# Designing a nanobody against a toxin from Actinomycetota

Target, a toxin from Actinomycetota (possibly a single domain of it): MLERITVHPRITRRHPDIQAADVEPAWRSAIAVRRRNYDPPEYYAAAGADSHGRLLEMVGVELDDGSLLIFHAMRLTDKMAQELQVRREST

Starting nanobody, numbered sequentially rather than by an antibody scheme: EVQLVESGGGVVQPGGSLRLSCAASGSIFRINSMAWYRQAPGKQRELVALITSGGSRLSADSVKGRFTISRVNAKDTVYLQMNSLRPEDTALYYCYMYSSDSGAHVEYWGQGTLVTVSS

Folding the sequences together gives this model.
Amino acid sequence: MLERITVHPRITRRHPDIQAADVEPAWRSAIAVRRRNYDPPEYYAAAGADSHGRLLEMVGVELDDGSLLIFHAMRLTDKMAQELQVRREST
Amino acid sequence: EVQLVESGGGVVQPGGSLRLSCAASGSIFRINSMAWYRQAPGKQRELVALITSGGSRLSADSVKGRFTISRVNAKDTVYLQMNSLRPEDTALYYCYMYSSDSGAHVEYWGQGTLVTVSS
């Protein structure tokens, strides 16, 4: 539902195997999303799958202009999965 | 164009099992993640399970240990094996695929298959 998404370049700097092109589609198709705070700015945690078949965790903040800045993304951890009330299954 | 067709729903007693199938038409199945969602009367649609193109799986805590998602790429089909069914699993189950190919963001939903768990 979000109109504009910006992916913070720190994500790739911290996680070189994750590019902005991986993150935006994963957010737009996010399969679990949770608001982290009551007061603005609104922070959201999410999990989604990217085009490489990876499950990503992401955190974004809604900016004053209504756009979303995603400033955290990495492979989904058990801690974030628990926050989002989902579970990674062993393969 | 891409279509998702679910099957396998029905009426089953508590503790029973069902296997749902979702056949995808179109060539993009193998590169996309597939998921099952469900919607019970009066409730919001919720994720049940997801499987990525790479085979990683995620499921809702509410179905942990009871439902298993799988895919068979040769058949362009995703499955949901549902065991130990409970009345609260009664819902319309939807197959879902998200595509971002060529920058387009398209969601594909099946028509749904009804699962009723009652004694």

All structures and outcomes below are predictions from a structural model, plausible but never checked by measurement.

## Round 1: G55->F

Relative to the starting design, the first lead, G55->F left predicted binding about the same. The binder's G55, in CDR2, only grazed the target's T91, and phenylalanine found no lasting partner. A large hydrophobic ring generally helps when it can be buried, and this position apparently offered nowhere to bury it. The edit was not kept.

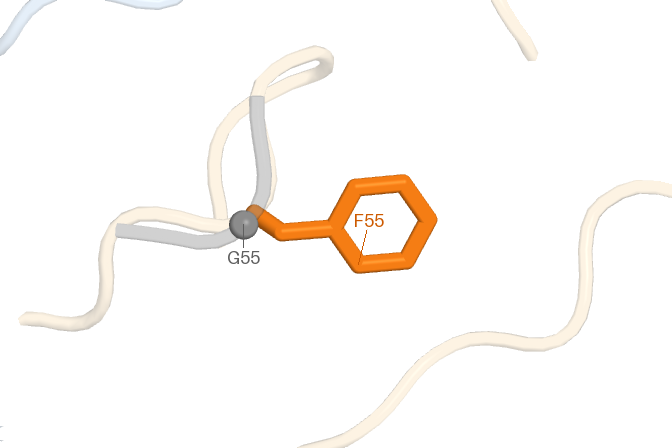
The binder's G55->F edit, with no target residue near enough to draw; close-ups show old side chains in gray, new ones in orange and target residues in blue. The close-ups each come from a single predicted structure, whose polar contacts are dashed; the text follows the consensus of the predictions, so the two can differ.

## Round 2: G54->A

With G54->A, predicted affinity went up. Glycine at this CDR2 position had made only glancing contact with the target's G53, whereas alanine rested against it. A target glycine leaves its backbone exposed, and a methyl group is small enough to lie close to such a surface, which may explain the gain. This variant became the current lead.

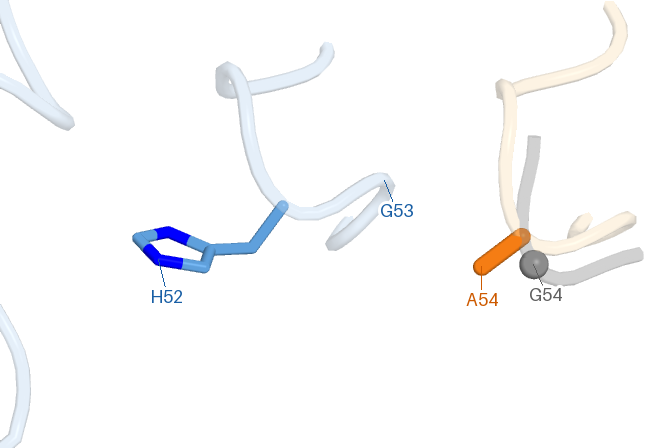
The binder's G54->A edit beside target residues H52 and G53.

## Round 3: L58->M

In the L58->M variant, modelled recognition of the target was far poorer. The binder's L58, in CDR2, had been nestled among the target's I31, L55, V86, R87 and R88. With methionine, the model could not place the binder reliably, so there were no new contacts to interpret. Both residues are hydrophobic, but methionine is longer, unbranched and more flexible, which suggests that this site depended on shape as well. Leucine stayed.

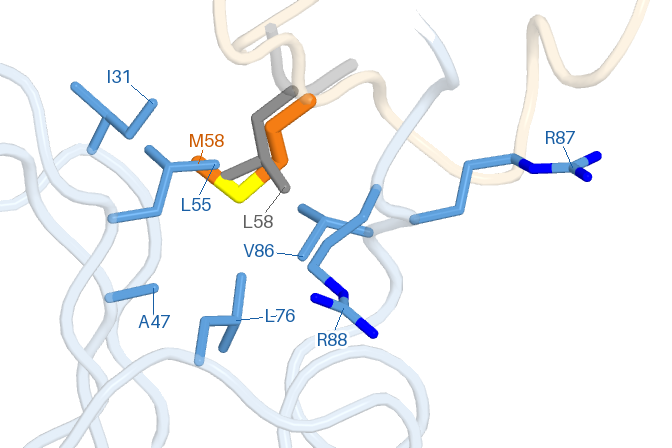
The binder's L58->M edit among target residues including I31, L55, L76 and V86.

## Round 4: S53->P and R57->S

Compared with the current lead, S53->P with R57->S made predicted binding much worse. In CDR2, the binder's S53 had lightly brushed the target's S51, H52 and G53. Its R57 had lain against the target's E89, forming both a salt bridge and a hydrogen bond between backbones.

The variant had no dependable docking position. Serine cannot replace a salt bridge, and proline could have distorted the loop, but the two effects could not be separated. Neither edit was kept.

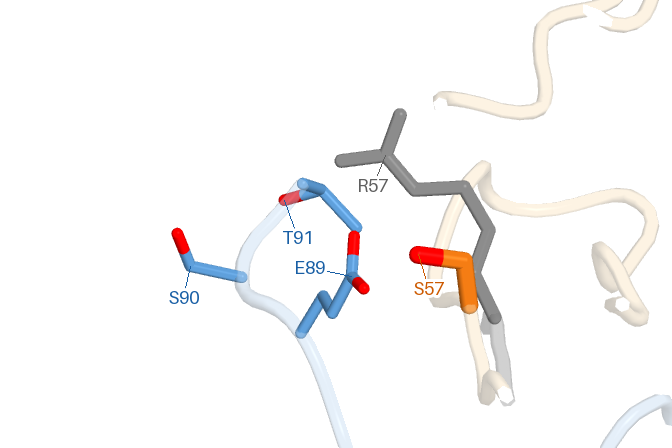
The binder's R57->S edit near target residues E89, S90 and T91.

## Round 5: S53->E and R57->Y

For S53->E with R57->Y, computed affinity fell sharply. The same light contacts at binder position 53 and the same pairing of position 57 with the target's E89 were at stake, and again no trustworthy complex emerged. Tyrosine has bulk but no positive charge, while glutamate added a negative charge to the loop. Either might have disfavored an approach to the acidic E89. The current lead stood.

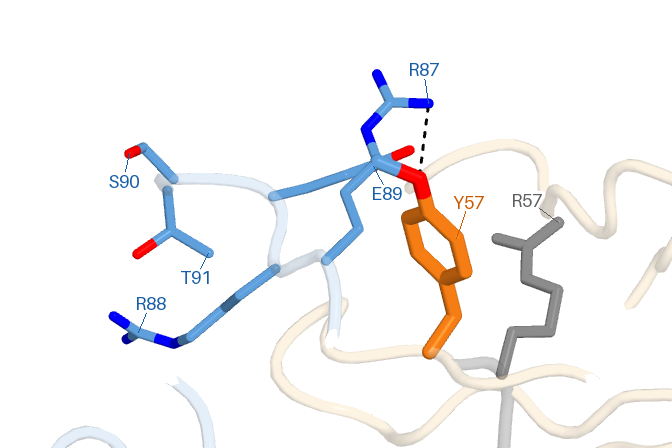
The binder's R57->Y edit alongside the target stretch from R87 to T91.

## Round 6: R57->N and E107->W

In the variant carrying R57->N and E107->W, predicted recognition was far weaker. The binder's E107, in CDR3, had no persistent contact with the target, whereas its R57 engaged the target's E89. The model left the variant's placement uncertain. Asparagine is too short and neutral to mimic arginine, making position 57 the more obvious suspect, although tryptophan could have disturbed CDR3 indirectly. Both edits were dropped.

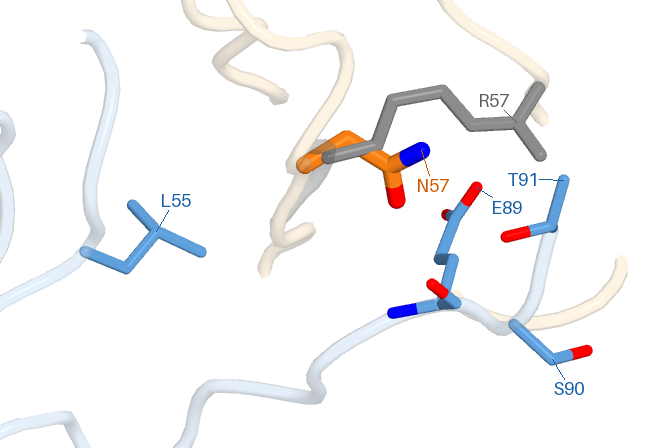
The binder's R57->N edit near target residues L55, E89, S90 and T91, with the variant superimposed on the earlier design's pose.

## Round 7: L50->F

Against the current lead, L50->F improved predicted binding. Leucine at this CDR2 position had reached only the target's I31. Phenylalanine kept that contact and extended to the target's A49 and L55. Nearby, the binder's L58 gained contact with the target's L76 and lost contact with R87.

These target residues I31, A49 and L55 form a nonpolar patch on strands, and the broad ring probably covered it more completely. Unlike the phenylalanine of round 1, this one had a surface to lie against. The variant became the current lead.

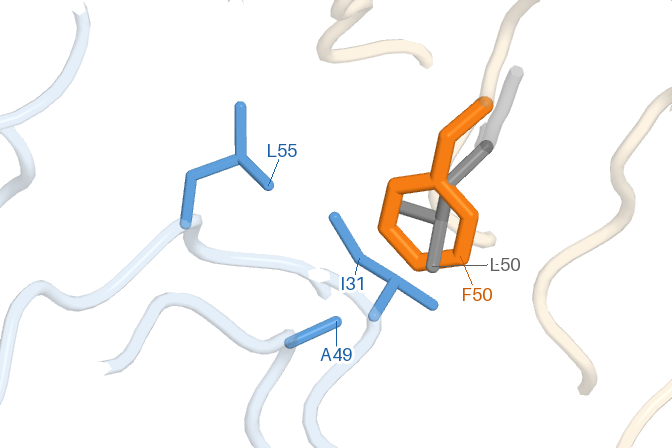
The binder's L50->F edit facing target residues I31, A49 and L55.

## Round 8: T52->S and S56->G

With T52->S and S56->G together, predicted affinity dropped steeply. The binder's T52 had touched the target's A49, G53 and L55 and formed a hydrogen bond to the backbone of G53. Serine preserved the bond and the G53 contact but no longer reached A49 or L55. The binder's S56 had leaned on the target's L55, which glycine scarcely met.

Both CDR2 edits removed atoms from around the same target leucine, so lost packing is a reasonable explanation, though neither can be blamed alone. Keeping the hydrogen bond was not enough, and the pair was discarded.

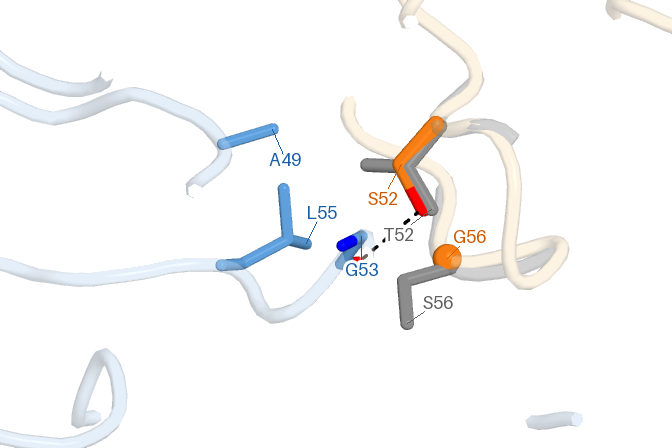
The binder's T52->S and S56->G edits beside target residues A49, G53 and L55.

## Round 9: S56->V and R57->S

In the S56->V and R57->S variant, computed recognition of the target was much poorer. In the current lead, the binder's S56 touched the target's L55, and its R57 supplemented the E89 interactions with hydrogen bonds to the target's T91 and the backbone of S90. The variant could not be docked with confidence. Serine lacks the reach and charge for that polar network, and the branched valine may also have fitted badly. Neither edit went forward.

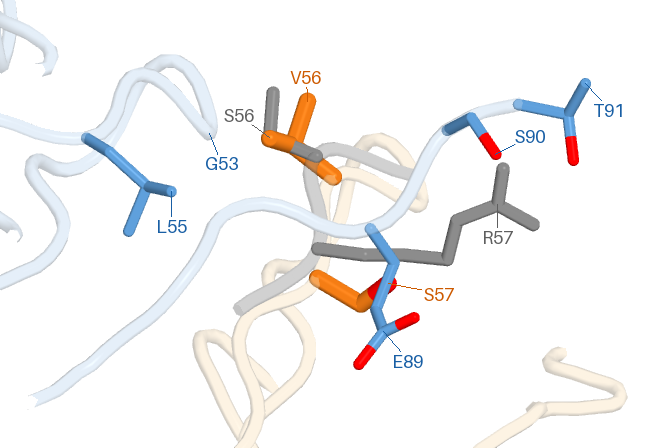
The binder's S56->V and R57->S edits near target residues G53, L55, E89, S90 and T91.

## Round 10: T52->H and R57->N

Relative to the current lead, T52->H with R57->N greatly weakened predicted binding. No reliable arrangement of the complex was found. Histidine may have been too large for the space that the binder's T52 occupied among the target's A49, G53 and L55, while asparagine gave up the salt bridge to the target's E89.

The current lead was retained. Every replacement of R57 had fared badly, but always alongside another edit, so the case for arginine was consistent but indirect.

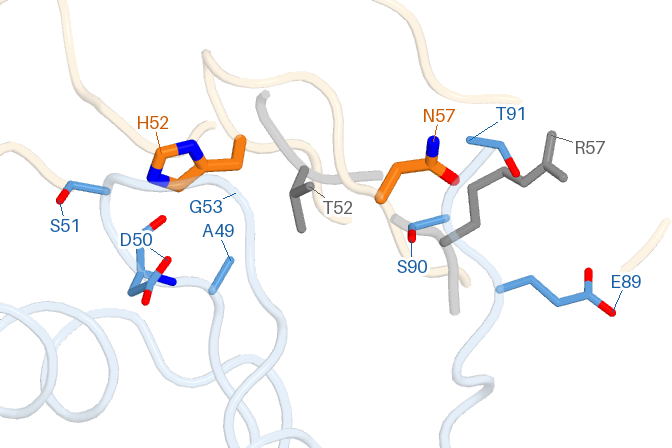
The binder's T52->H and R57->N edits near target residues including A49, G53 and E89.

## Round 11: Y98->E

For Y98->E, modelled affinity was sharply down. The binder's Y98, in CDR3, had rested on S29 in a target helix, and with glutamate the binding position became uncertain. One might have expected the target's nearby R28 to welcome an acid, but no such benefit appeared. Placing a charge against the helix without a well-positioned partner may have been costly, though the contacts could not establish this. The edit was rejected.

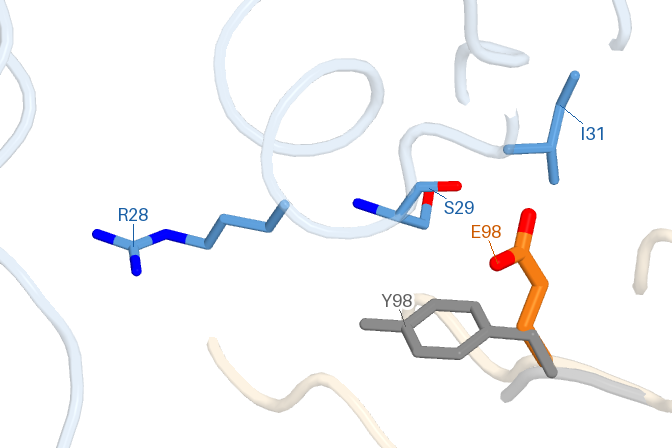
The binder's Y98->E edit near target residues R28, S29 and I31.

## Round 12: L58->Y

In the L58->Y variant, predicted recognition was poorer. The binder's leucine had sat among the target's I31, L55, L76, V86 and R88. With tyrosine, the binder adopted a different pose, and the new side chain merely skimmed R88. The large ring and its polar hydroxyl probably did not fit the site. Together with the methionine result, this pointed to a preference for a compact, branched side chain, and L58 remained.

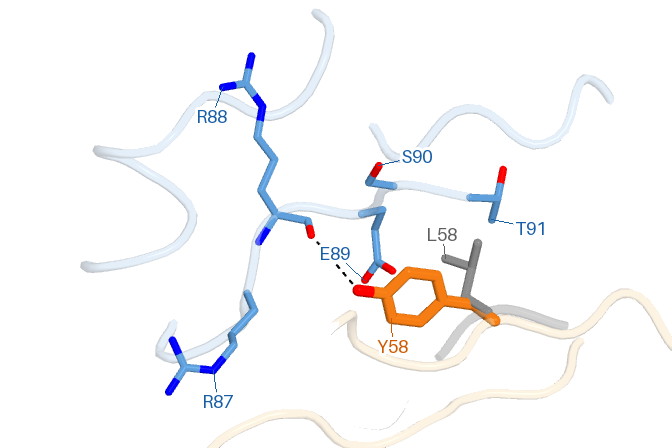
The binder's L58->Y edit beside target residues R87 to T91, with the old binder superimposed on the new pose.

## Round 13: S56->E and Y98->Q

Compared with the current lead, S56->E with Y98->Q greatly improved predicted binding. The binder's S56 had contacted only the target's L55. Glutamate lay along both R54 and L55, formed a hydrogen bond to the L55 backbone and made a salt bridge with the target's R75. In CDR3, glutamine replaced tyrosine's packing against the target's S29 with a hydrogen bond to that residue's backbone. The binder's H105 also shifted from the target's R28 to S29.

Glutamate plausibly suited position 56 because it combined reach with a charge complementary to the target's arginines. Glutamine resembles the glutamate of round 11 in size, but is neutral and can donate a hydrogen bond, which may explain why it was accommodated. The gain belonged to the pair, and both edits entered the current lead.

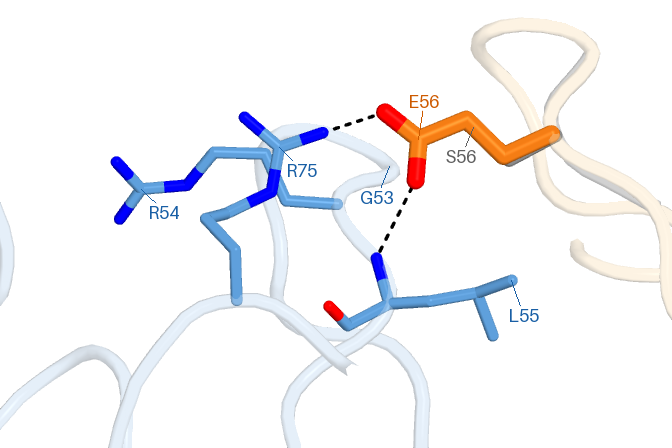
The binder's S56->E edit among target residues G53, R54, L55 and R75.

## Round 14: A54->G

With A54->G, predicted affinity was essentially flat. Removing the binder's methyl group reduced its contact with the target's G53 to a graze, reversing the change of round 2. The contacts do not explain why alanine helped then and mattered little now, although the intervening edits may have made it less important. The current lead kept A54.

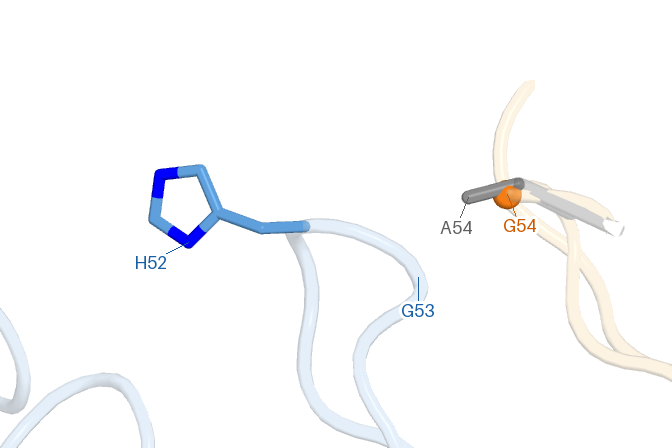
The binder's A54->G edit beside target residues H52 and G53.

## Round 15: S33->L and S102->G

In the variant with S33->L and S102->G, modelled recognition was far poorer. The binder's S33, in CDR1, had been just within reach of the target's A49, and leucine pressed against both I31 and A49. Position 102, in CDR3, had no stable target contact before or after.

Elsewhere, the binder's L58, S100 and H105 gained contacts with the target's R87, S51 and P25, respectively. However, its F50 and T52 both lost the target's A49, and its E56 lost R54. Leucine may have crowded a patch that was already well covered, or glycine may have loosened CDR3. New contacts did not guarantee a better interface, and neither edit was kept.

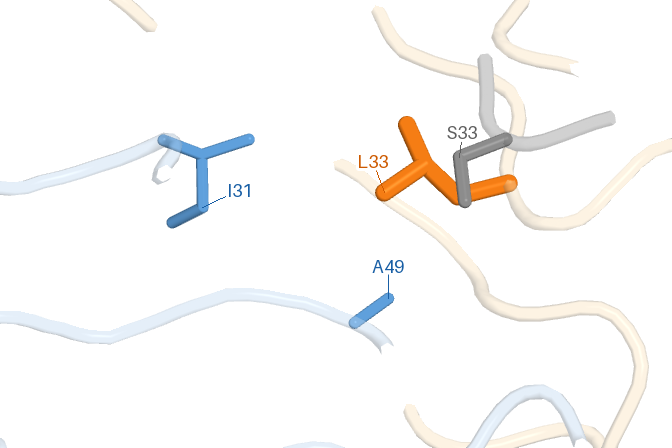
The binder's S33->L edit facing target residues I31 and A49.

## Round 16: S53->N and L58->Y

Against the current lead, S53->N with L58->Y made predicted binding much worse. The binder's S53 had only skirted the target's H52 and G53, while its L58 was seated against L55, L76, V86 and R88. The model could not settle on a credible complex for the variant. Tyrosine had already been unfavorable alone in an earlier lead, so it probably contributed, but the role of asparagine remained unknown. Both edits were set aside.

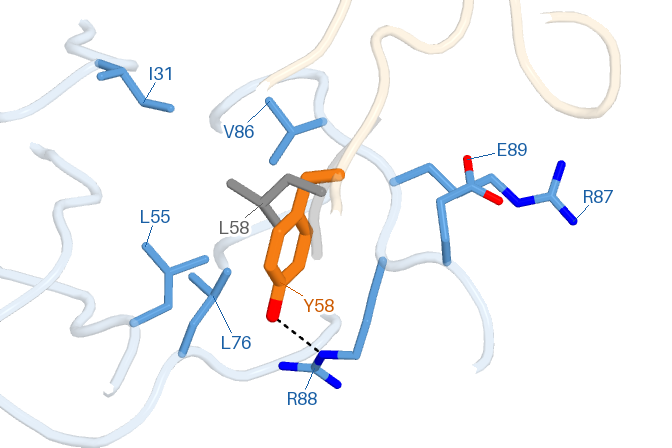
The binder's L58->Y edit among target residues including L55, L76, V86 and R88.

## Round 17: E56->D

For E56->D, computed affinity went down. Aspartate still touched the target's L55 and bonded to its backbone, but lost the contact with R54 and the salt bridge to R75. The charge was unchanged and the side chain was one methylene shorter, so reach was the likely difference. This single edit supported a real contribution from the binder's E56, which was retained.

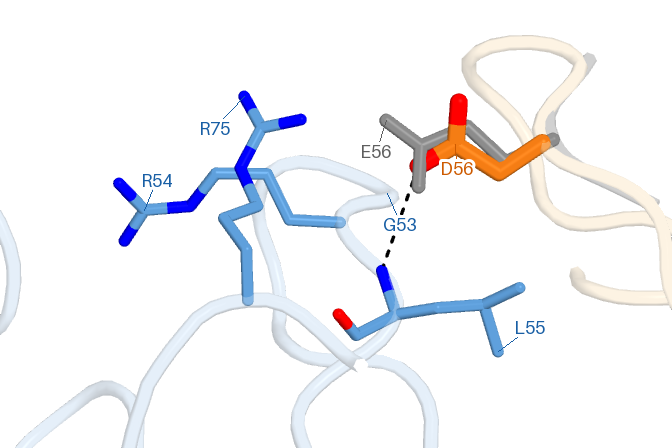
The binder's E56->D edit near target residues G53, R54, L55 and R75.

## Round 18: F50->L

In the F50->L variant, predicted recognition of the target was much weaker. Leucine kept contact with the target's I31 but gave up A49 and L55, mirroring round 7. Unlike the reversal at position 54, this one was costly, suggesting that coverage of the nonpolar patch still mattered greatly. The binder's F50 stayed.

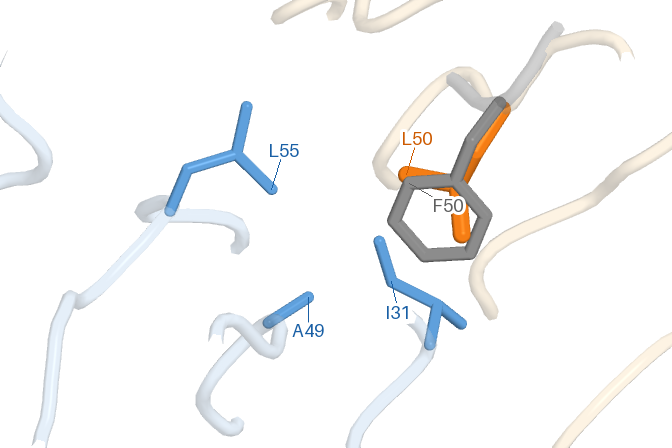
The binder's F50->L edit facing target residues I31, A49 and L55.

## The final design

The best design overall was the lead established in round 13, carrying L50->F, G54->A, S56->E and Y98->Q. Its predicted binding was far better than that of the starting nanobody, and its interface was modelled with confidence.

Final sequence: EVQLVESGGGVVQPGGSLRLSCAASGSIFRINSMAWYRQAPGKQRELVAFITSAGERLSADSVKGRFTISRVNAKDTVYLQMNSLRPEDTALYYCYMQSSDSGAHVEYWGQGTLVTVSS

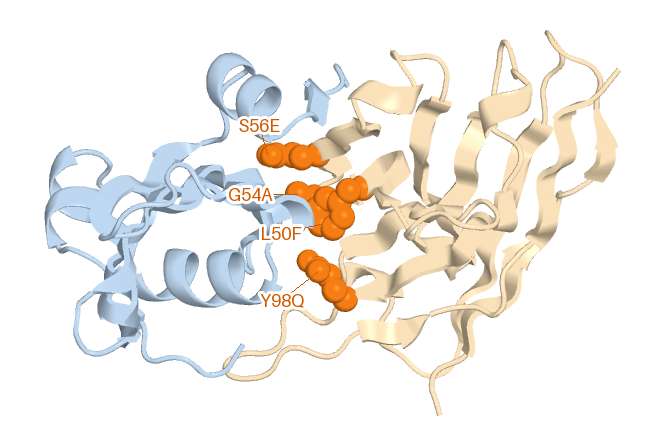
The whole final complex, with the target in pale blue, the binder in pale orange and side chains that differ from the start as orange spheres.

## What this target wants from a binder

The predictions favored an interface carried mainly by CDR2, with closely fitted hydrophobic side chains at its center. Binder position 50 wanted a ring such as phenylalanine to span the target's I31, A49 and L55. Position 58 preferred leucine, set against the target's L55, L76, V86 and R88. Threonine at 52 combined packing with a hydrogen bond to the target's G53 backbone, while alanine at 54 was useful early and later appeared optional.

Around that center, the predictions favored polar groups with the right reach: glutamate at binder position 56 for the target's R75 and, on evidence from paired edits only, arginine at 57 beside the target's E89. The binder's R57, S59 and framework D61 made backbone hydrogen bonds with the target's E89, R87 and Q85, respectively, although positions 59 and 61 were never varied. In CDR3, neutral glutamine at 98 bonded to the backbone of the target's S29, with H105 alongside, though its separate benefit was not established.

The predictions argued against methionine or tyrosine at binder position 58, leucine at 50, the shorter acid at 56 and glutamate at 98. Paired edits also cautioned against replacing R57, trimming positions 52 and 56 together, or adding bulk at 33. Overall, the model favored side chains whose shape and length matched a specific target partner over added bulk or charge alone.